# Designing a nanobody against a type VI secretion protein

The target was a type VI secretion protein from Saezia sanguinis, possibly just one domain of it.

Target sequence: MINTRLIPIALACLFASHAFADDHAIMQRGYSPAESFRNFTLSQCVANGFQQHADIQKDAQIAAGGYLEIGHYPIEAYEEAVTLSKQFLAREYRTMAGQSLTLMKCIDLYHSDELTALVEKYEYALAHPDQEHGSN

Starting nanobody, numbered sequentially along the chain: QVQLQESGGGLVQAGGSLRLSCAASGSTFIILAAGWYRQAPGKEREFVAAIKASGRTRYADSVKGRFTISRDNAKNTVYLQMNSLKPEDTAVYYCAVFATTGGFELYWGQGTQVTVSS

Co-folded model of the target and the binder:
Amino acid sequence: MINTRLIPIALACLFASHAFADDHAIMQRGYSPAESFRNFTLSQCVANGFQQHADIQKDAQIAAGGYLEIGHYPIEAYEEAVTLSKQFLAREYRTMAGQSLTLMKCIDLYHSDELTALVEKYEYALAHPDQEHGSN
Amino acid sequence: QVQLQESGGGLVQAGGSLRLSCAASGSTFIILAAGWYRQAPGKEREFVAAIKASGRTRYADSVKGRFTISRDNAKNTVYLQMNSLKPEDTAVYYCAVFATTGGFELYWGQGTQVTVSS
């Protein structure tokens, strides 16, 4: 039953497949295209902002991968979300004690006018596919 | 940390076929999505095809039925099989890979020329 060539490939794909095989459970939550994109944006912001905390980073990477997998926007939208999150993470939020407030930056990103503008841009593109310029 | 190498471009007669390859290399990464884009002289870059880690694909209307995107996870390689090529397919073809190496990044290849003669 088990093909030895497929087992090594399946093991490498199991990590990626676990992130994307669990998209069935994420799809059952009923998130809209916009909600999935905002959730991706938050999740990858956390992954990028907490790279020195491997357990947090890995959890957030898996979440972001799942929201990307079930997402409806083109690849360019997700790149723009990552770019925007890097801009928010680069902002100076430090307290007098030197804390970076990384989580607050990601929450501010989630609620930002900039992220809302990206959502509106790609919602418009979904509704008008004959006007796209090959960006998806 | 991820390097992309496109290959498989060249000169081909109309009606012919080419297979583009995009090999991703580097330390520890996972490809979440990949795609092919093209840019003809004097034009904006346009989407051609994309594939997600699940294997779901999307195509530009201009290439549907003629082009097939696929991936080989063992080789970390993404392919574009281009059949029934037309002169208007002439462009530099770029591989794009959305991957995580610690954070999330979109990586671009340097491009491979496809020229379709009439």

Every structure and binding effect described here was computed, and however reasonable they look, none was measured.

1. The first variant combined p.Glu105Gly and p.Leu106Ile in CDR3. Glu105 had formed a salt bridge with the target's Lys86, and Leu106 had rested against its Ile75 and Glu79. Predicted affinity decreased, so the starting design remained the parent sequence. The nanobody shifted, Gly105 found no stable partner, and Ile106 reached only Glu79. Lost hydrophobic contact or a floppier loop may have been responsible, but the two substitutions could not be separated.

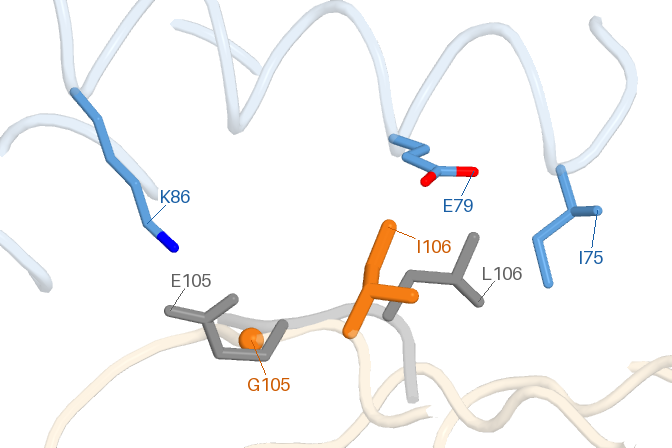
The substitutions p.Leu106Ile and p.Glu105Gly, with old side chains in gray, new ones in orange, and the target's Ile75, Glu79 and Lys86 in blue. Throughout, dashed lines are the polar contacts of just the one model drawn; the text goes by what most predictions agree on, which may be fewer bonds.

2. Next came p.Ala33Phe in CDR1 with p.Arg58Lys in CDR2. Ala33 had sat against the target's Ile75, while Arg58 only grazed its His72. This variant was expected to be a stronger binder and became the parent sequence. Phe33 still met Ile75, now joined by the nanobody's Phe98, and Lys58 lay against the target's Ser135. Framework Tyr37 lost its hold on the target's Glu76. An aromatic ring plausibly covered the greasy Ile75 better than a methyl group, though neither substitution was tested alone.

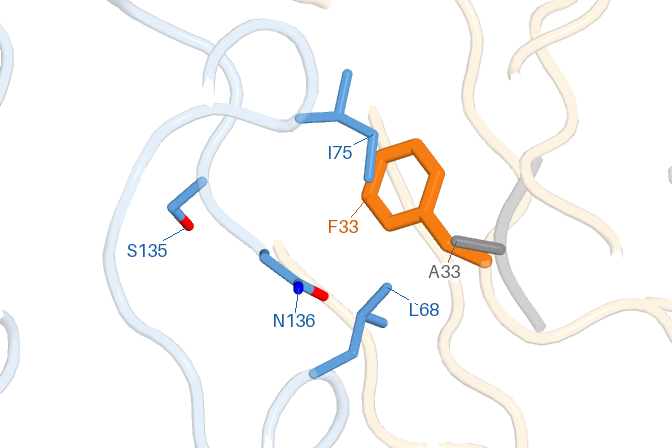
Position 33 with p.Ala33Phe, beside the target's Leu68, Ile75, Ser135 and Asn136.

3. In CDR2, p.Ser54Asp was paired with the reversion p.Lys58Arg. Ser54 had hydrogen-bonded to the target's Glu69 through both backbone and side chain, and Lys58 had touched its Ser135. By the model, the result was far less likely to bind, and it was dropped. In a shifted pose, Asp54 lay near the target's Asp23 and Glu69, while Arg58 merely brushed its Gly71. Trading hydrogen bonds for repulsion between acids was the likeliest cause, although the reversion may have contributed.

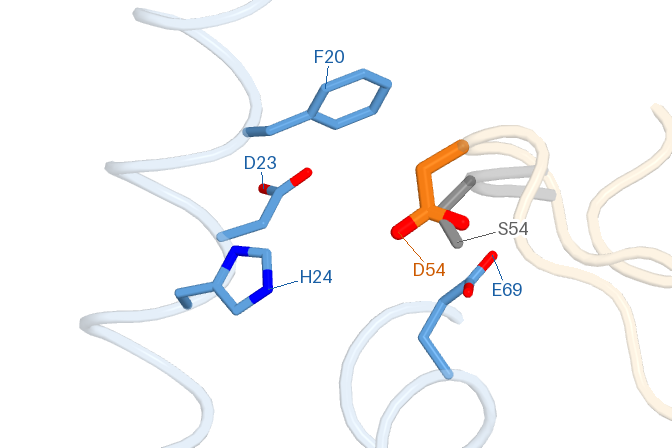
The site of p.Ser54Asp, with the target's Phe20, Asp23, His24 and Glu69.

4. The substitution p.Lys52Leu replaced a CDR2 lysine that had lain along the target's Glu69 and hydrogen-bonded to Asn136 and to the backbone of Glu69 and Gly71. The variant scored far below the parent sequence. Leu52 still touched Glu69 but made none of those bonds, and the nanobody moved. Backbone carbonyls left exposed at the end of a helix suit a positively charged donor, which probably explained why leucine could not stand in.

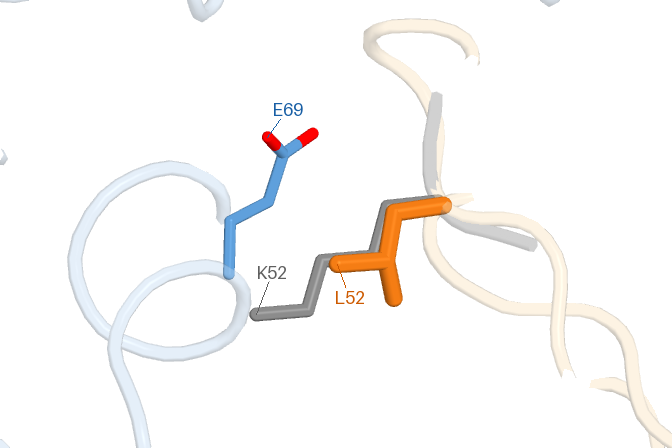
A view of p.Lys52Leu near the target's Glu69, with the old binder laid onto the new pose.

5. Another CDR2 lysine, which had leaned on the target's Ser135, was changed by p.Lys58Leu. Predicted affinity was essentially unchanged, and the parent sequence stayed. The pose adjusted and Leu58 settled against the target's Asn136 instead. This contact with the tail of the target apparently did not need a charge.

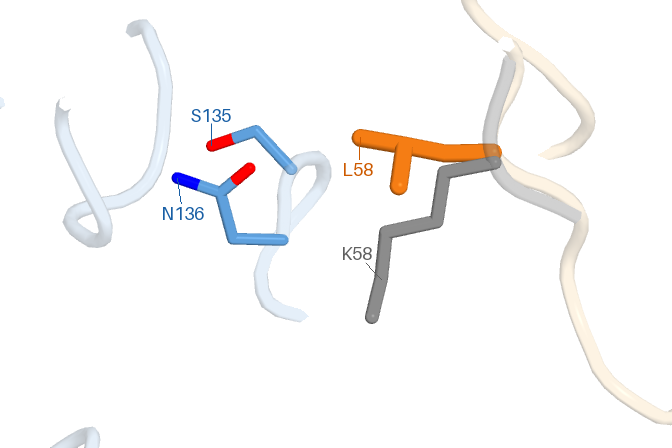
The substitution p.Lys58Leu beside the target's Ser135 and Asn136.

6. In CDR3, p.Phe98Glu swapped out a ring that had nestled among the target's Phe40, Leu68, Ile75 and Tyr78. The variant was expected to be a much weaker binder and was discarded. The model could not place it on the target with confidence, so no new contacts could be read. Presumably the hydrophobic patch needed its aromatic partner, and burying a carboxylate there would have been costly.

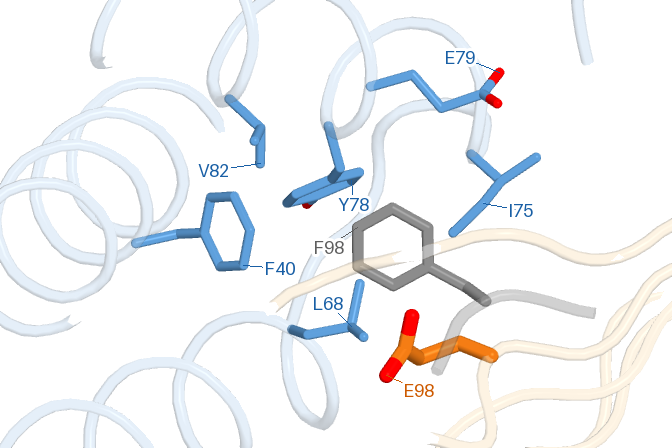
Position 98 with p.Phe98Glu, among the target's Phe40, Leu68, Ile75, Tyr78, Glu79 and Val82.

7. Further along CDR3, p.Phe104Met replaced a ring lying against the target's Gln44, Gln61 and Ala64. This variant scored about level with the parent sequence and was not adopted. Met104 kept those neighbours, and its backbone hydrogen-bonded to the target's Asn48. A large nonpolar side chain seemed sufficient here, aromatic or not.

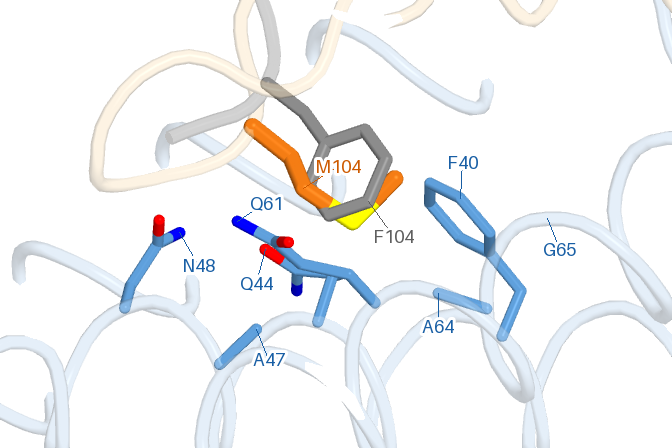
The site of p.Phe104Met, with target residues including Gln44, Asn48, Gln61 and Ala64.

8. The substitution p.Arg56His altered a CDR2 arginine that, in the parent sequence, only skimmed the target's Ala21 and Glu69. Predicted affinity fell, and arginine was retained. His56 also made only glancing contact with Glu69, so the contacts explained little. Arginine's reach and positive charge may have helped near this acid, with which it had formed a salt bridge in the starting design.

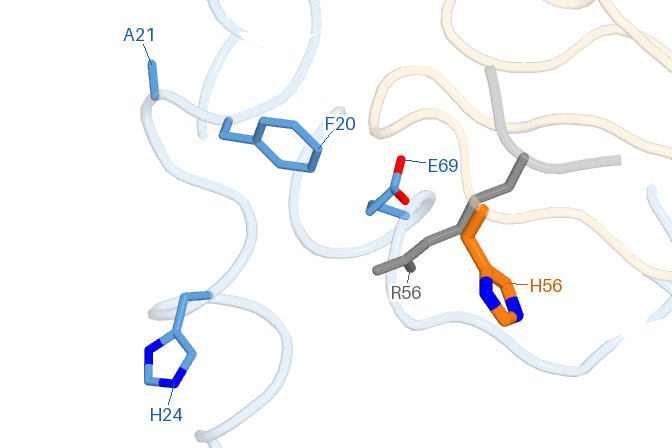
A close-up of p.Arg56His with the target's Phe20, Ala21, His24 and Glu69.

9. This variant joined p.Leu32Ser in CDR1 to p.Phe104Thr in CDR3. Leu32 had covered the target's Gly65 and Leu68, and Phe104 its Gln44, Gln61 and Ala64. The model rated the pair less likely to bind, and both were set aside. Ser32 hardly reached Leu68, while Thr104 hydrogen-bonded to Gln44 but lost the other neighbours. Smaller polar side chains probably left too much surface uncovered, though each one's share was unknown.

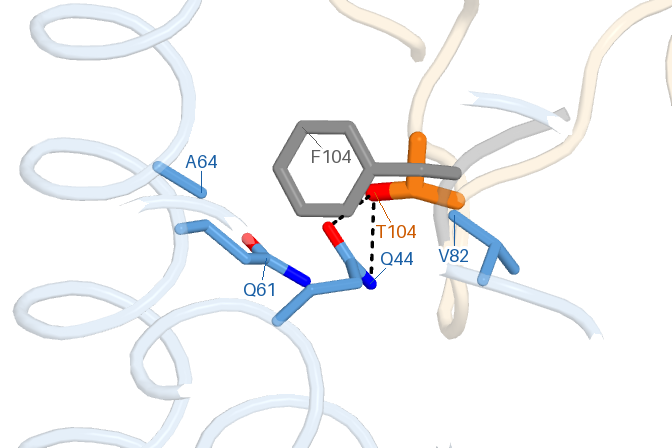
The substitution p.Phe104Thr near the target's Gln44, Gln61, Ala64 and Val82.

10. Back in CDR2, p.Lys52Leu was combined with p.Ser54Lys. Lys52 had bonded to the target's Asn136 and the backbone of Glu69 and Gly71, and Ser54 to Glu69. Predicted affinity decreased sharply, leaving the parent sequence in place. In the altered pose, Leu52 only rested on Glu69, while Lys54 touched the target's Phe20 and Glu69 and formed a salt bridge with its Asp23. Since p.Lys52Leu alone had also caused a large drop, Lys54 could not be blamed, but its salt bridge evidently did not replace the lost bonds.

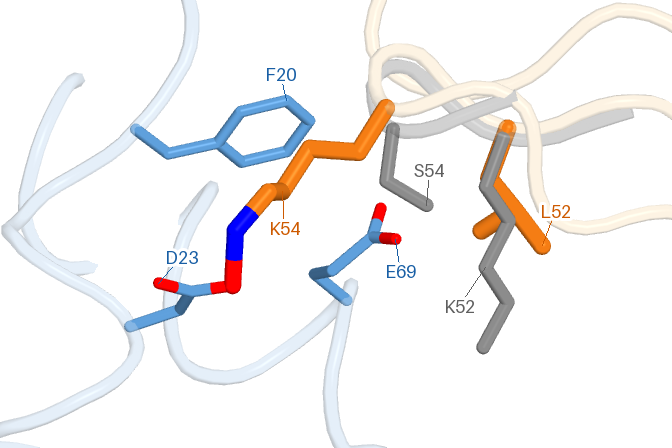
The pair p.Lys52Leu and p.Ser54Lys with the target's Phe20, Asp23 and Glu69, the old binder laid onto the new pose.

11. With p.Glu105Ala, CDR3 gave up a glutamate that by now had only fleeting contact with the target's Lys86. The variant scored above the parent sequence and took its place. Ala105 had no lasting partner, although the nanobody's Phe33 and Phe47 gained contact with the target's Ser135. The contacts offered no clear reason, but shedding a poorly paired charge near an acidic target may have helped. Unlike the glycine in the first variant, alanine added little backbone flexibility and came with Leu106 intact.

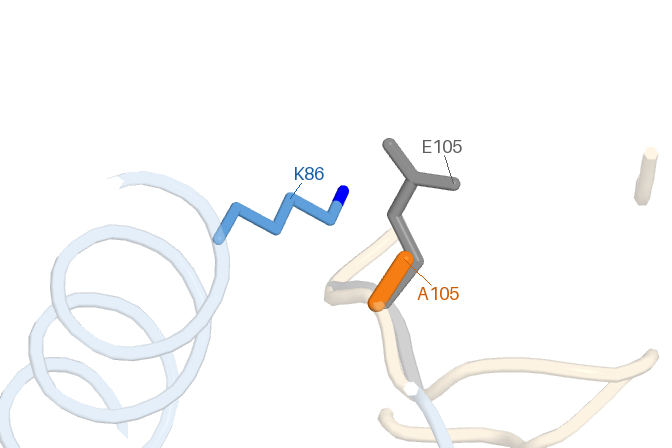
Position 105 with p.Glu105Ala, and the target's Lys86.

12. Two glycines were replaced, by p.Gly55Leu in CDR2 and p.Gly102Asp in CDR3. Gly55 had no regular contact, whereas the backbone of Gly102 had hydrogen-bonded to the target's Gln57 and Gln61. By the model, binding was about as likely as before, and neither was carried forward. The pose changed, Leu55 remained unengaged, and the backbone of Asp102 bonded to the target's Gln51. The loop seemed to have exchanged one polar attachment for another.

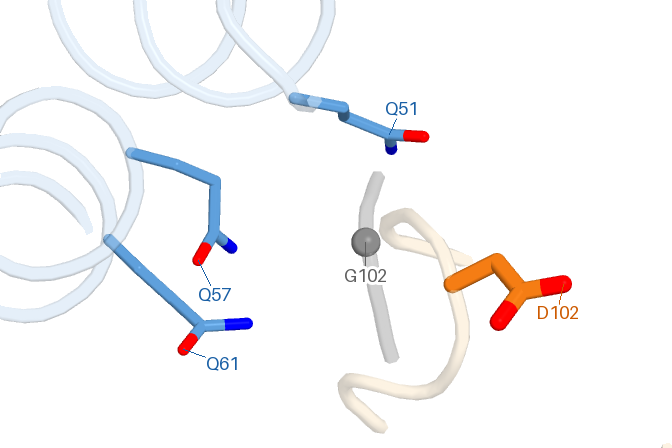
The site of p.Gly102Asp, with the target's Gln51, Gln57 and Gln61.

13. In CDR3, p.Thr100Leu removed a hydroxyl group from a residue that had hydrogen-bonded to the target's Gln61. Predicted affinity increased, and this became the parent sequence. The nanobody resettled with Leu100 against Gln61, while its Gly102 lost the bond to the target's Gln57. Glutamine has a nonpolar stem, and covering it may have been worth more than hydrogen bonds that compete with water.

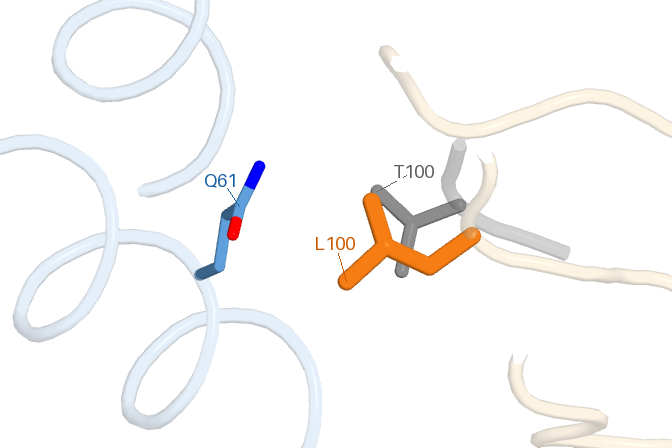
The substitution p.Thr100Leu beside the target's Gln61.

14. The substitution p.Gly103Gln added a side chain where CDR3 had just brushed the target's Asn48. The variant was expected to bind about as well as the parent sequence, which was kept. Gln103 hydrogen-bonded to the target's Lys86. A bond between two flexible side chains probably gained little once the cost of ordering them was paid.

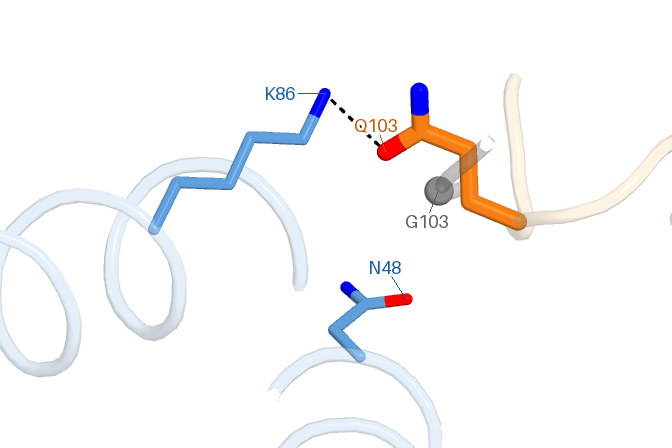
A view of p.Gly103Gln with the target's Asn48 and Lys86.

15. In CDR2, p.Lys52Tyr replaced the lysine that had been bonding to the backbone of the target's Leu68, Glu69 and Gly71. The model expected a far weaker binder, and the lysine stayed. Tyr52 lay on Glu69 without those bonds, and as the pose moved, the nanobody's Leu32 and Phe98 both lost the target's Leu68. As with leucine, bulk apparently could not replace an ammonium group able to engage several carbonyls at once.

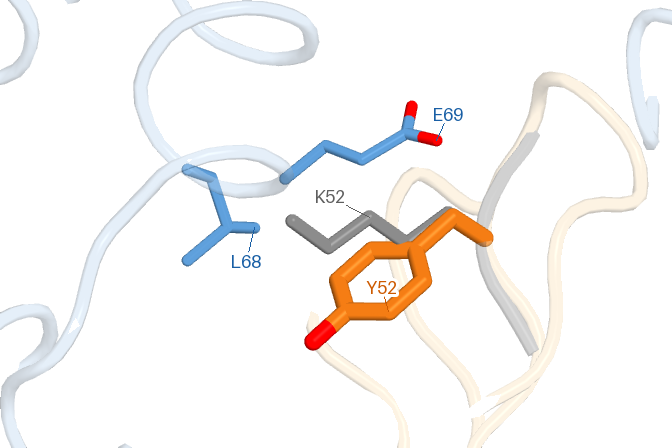
The substitution p.Lys52Tyr near the target's Leu68 and Glu69, with the old binder laid onto the new pose.

The best design overall was variant 13, carrying p.Ala33Phe, p.Arg58Lys, p.Thr100Leu and p.Glu105Ala. It scored far above the starting nanobody, and its interface was predicted with confidence.

Final sequence: QVQLQESGGGLVQAGGSLRLSCAASGSTFIILFAGWYRQAPGKEREFVAAIKASGRTKYADSVKGRFTISRDNAKNTVYLQMNSLKPEDTAVYYCAVFALTGGFALYWGQGTQVTVSS

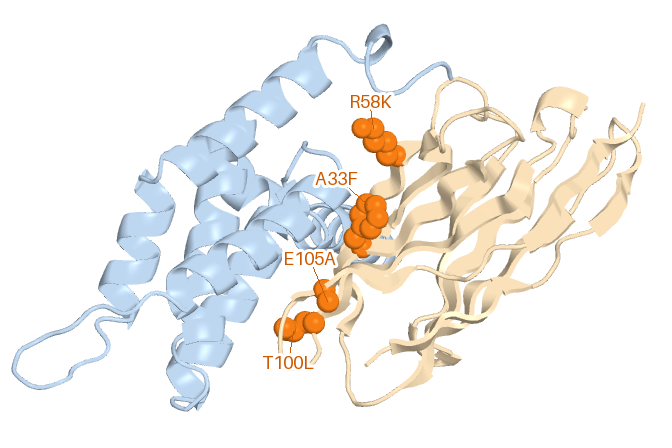
The whole final complex, with the target in pale blue, the binder in pale orange, and side chains that differ from the start as orange spheres.

For this target, the predictions favored a hydrophobic core beside a polar anchor. The core was the nanobody's Phe98, set among the target's Phe40, Leu68, Ile75 and Tyr78. The binder's Leu32, Phe33 and Leu106 extended that nonpolar cover, though they were only tested in pairs of substitutions. Near the target's Gln61, the model preferred leucine to threonine at binder position 100 and accepted phenylalanine or methionine at 104.

The anchor was the binder's Lys52, bonded to the target's backbone at Leu68, Glu69 and Gly71, with the binder's Ser54 and Arg56 engaging Glu69. Binder positions 55, 58, 102 and 103 appeared more tolerant, and alanine was preferred to glutamate at 105. The predictions argued against losing Lys52 or Arg56, putting an acid at 98 or probably at 54, and shrinking the nonpolar side chains at 32 and 104 together.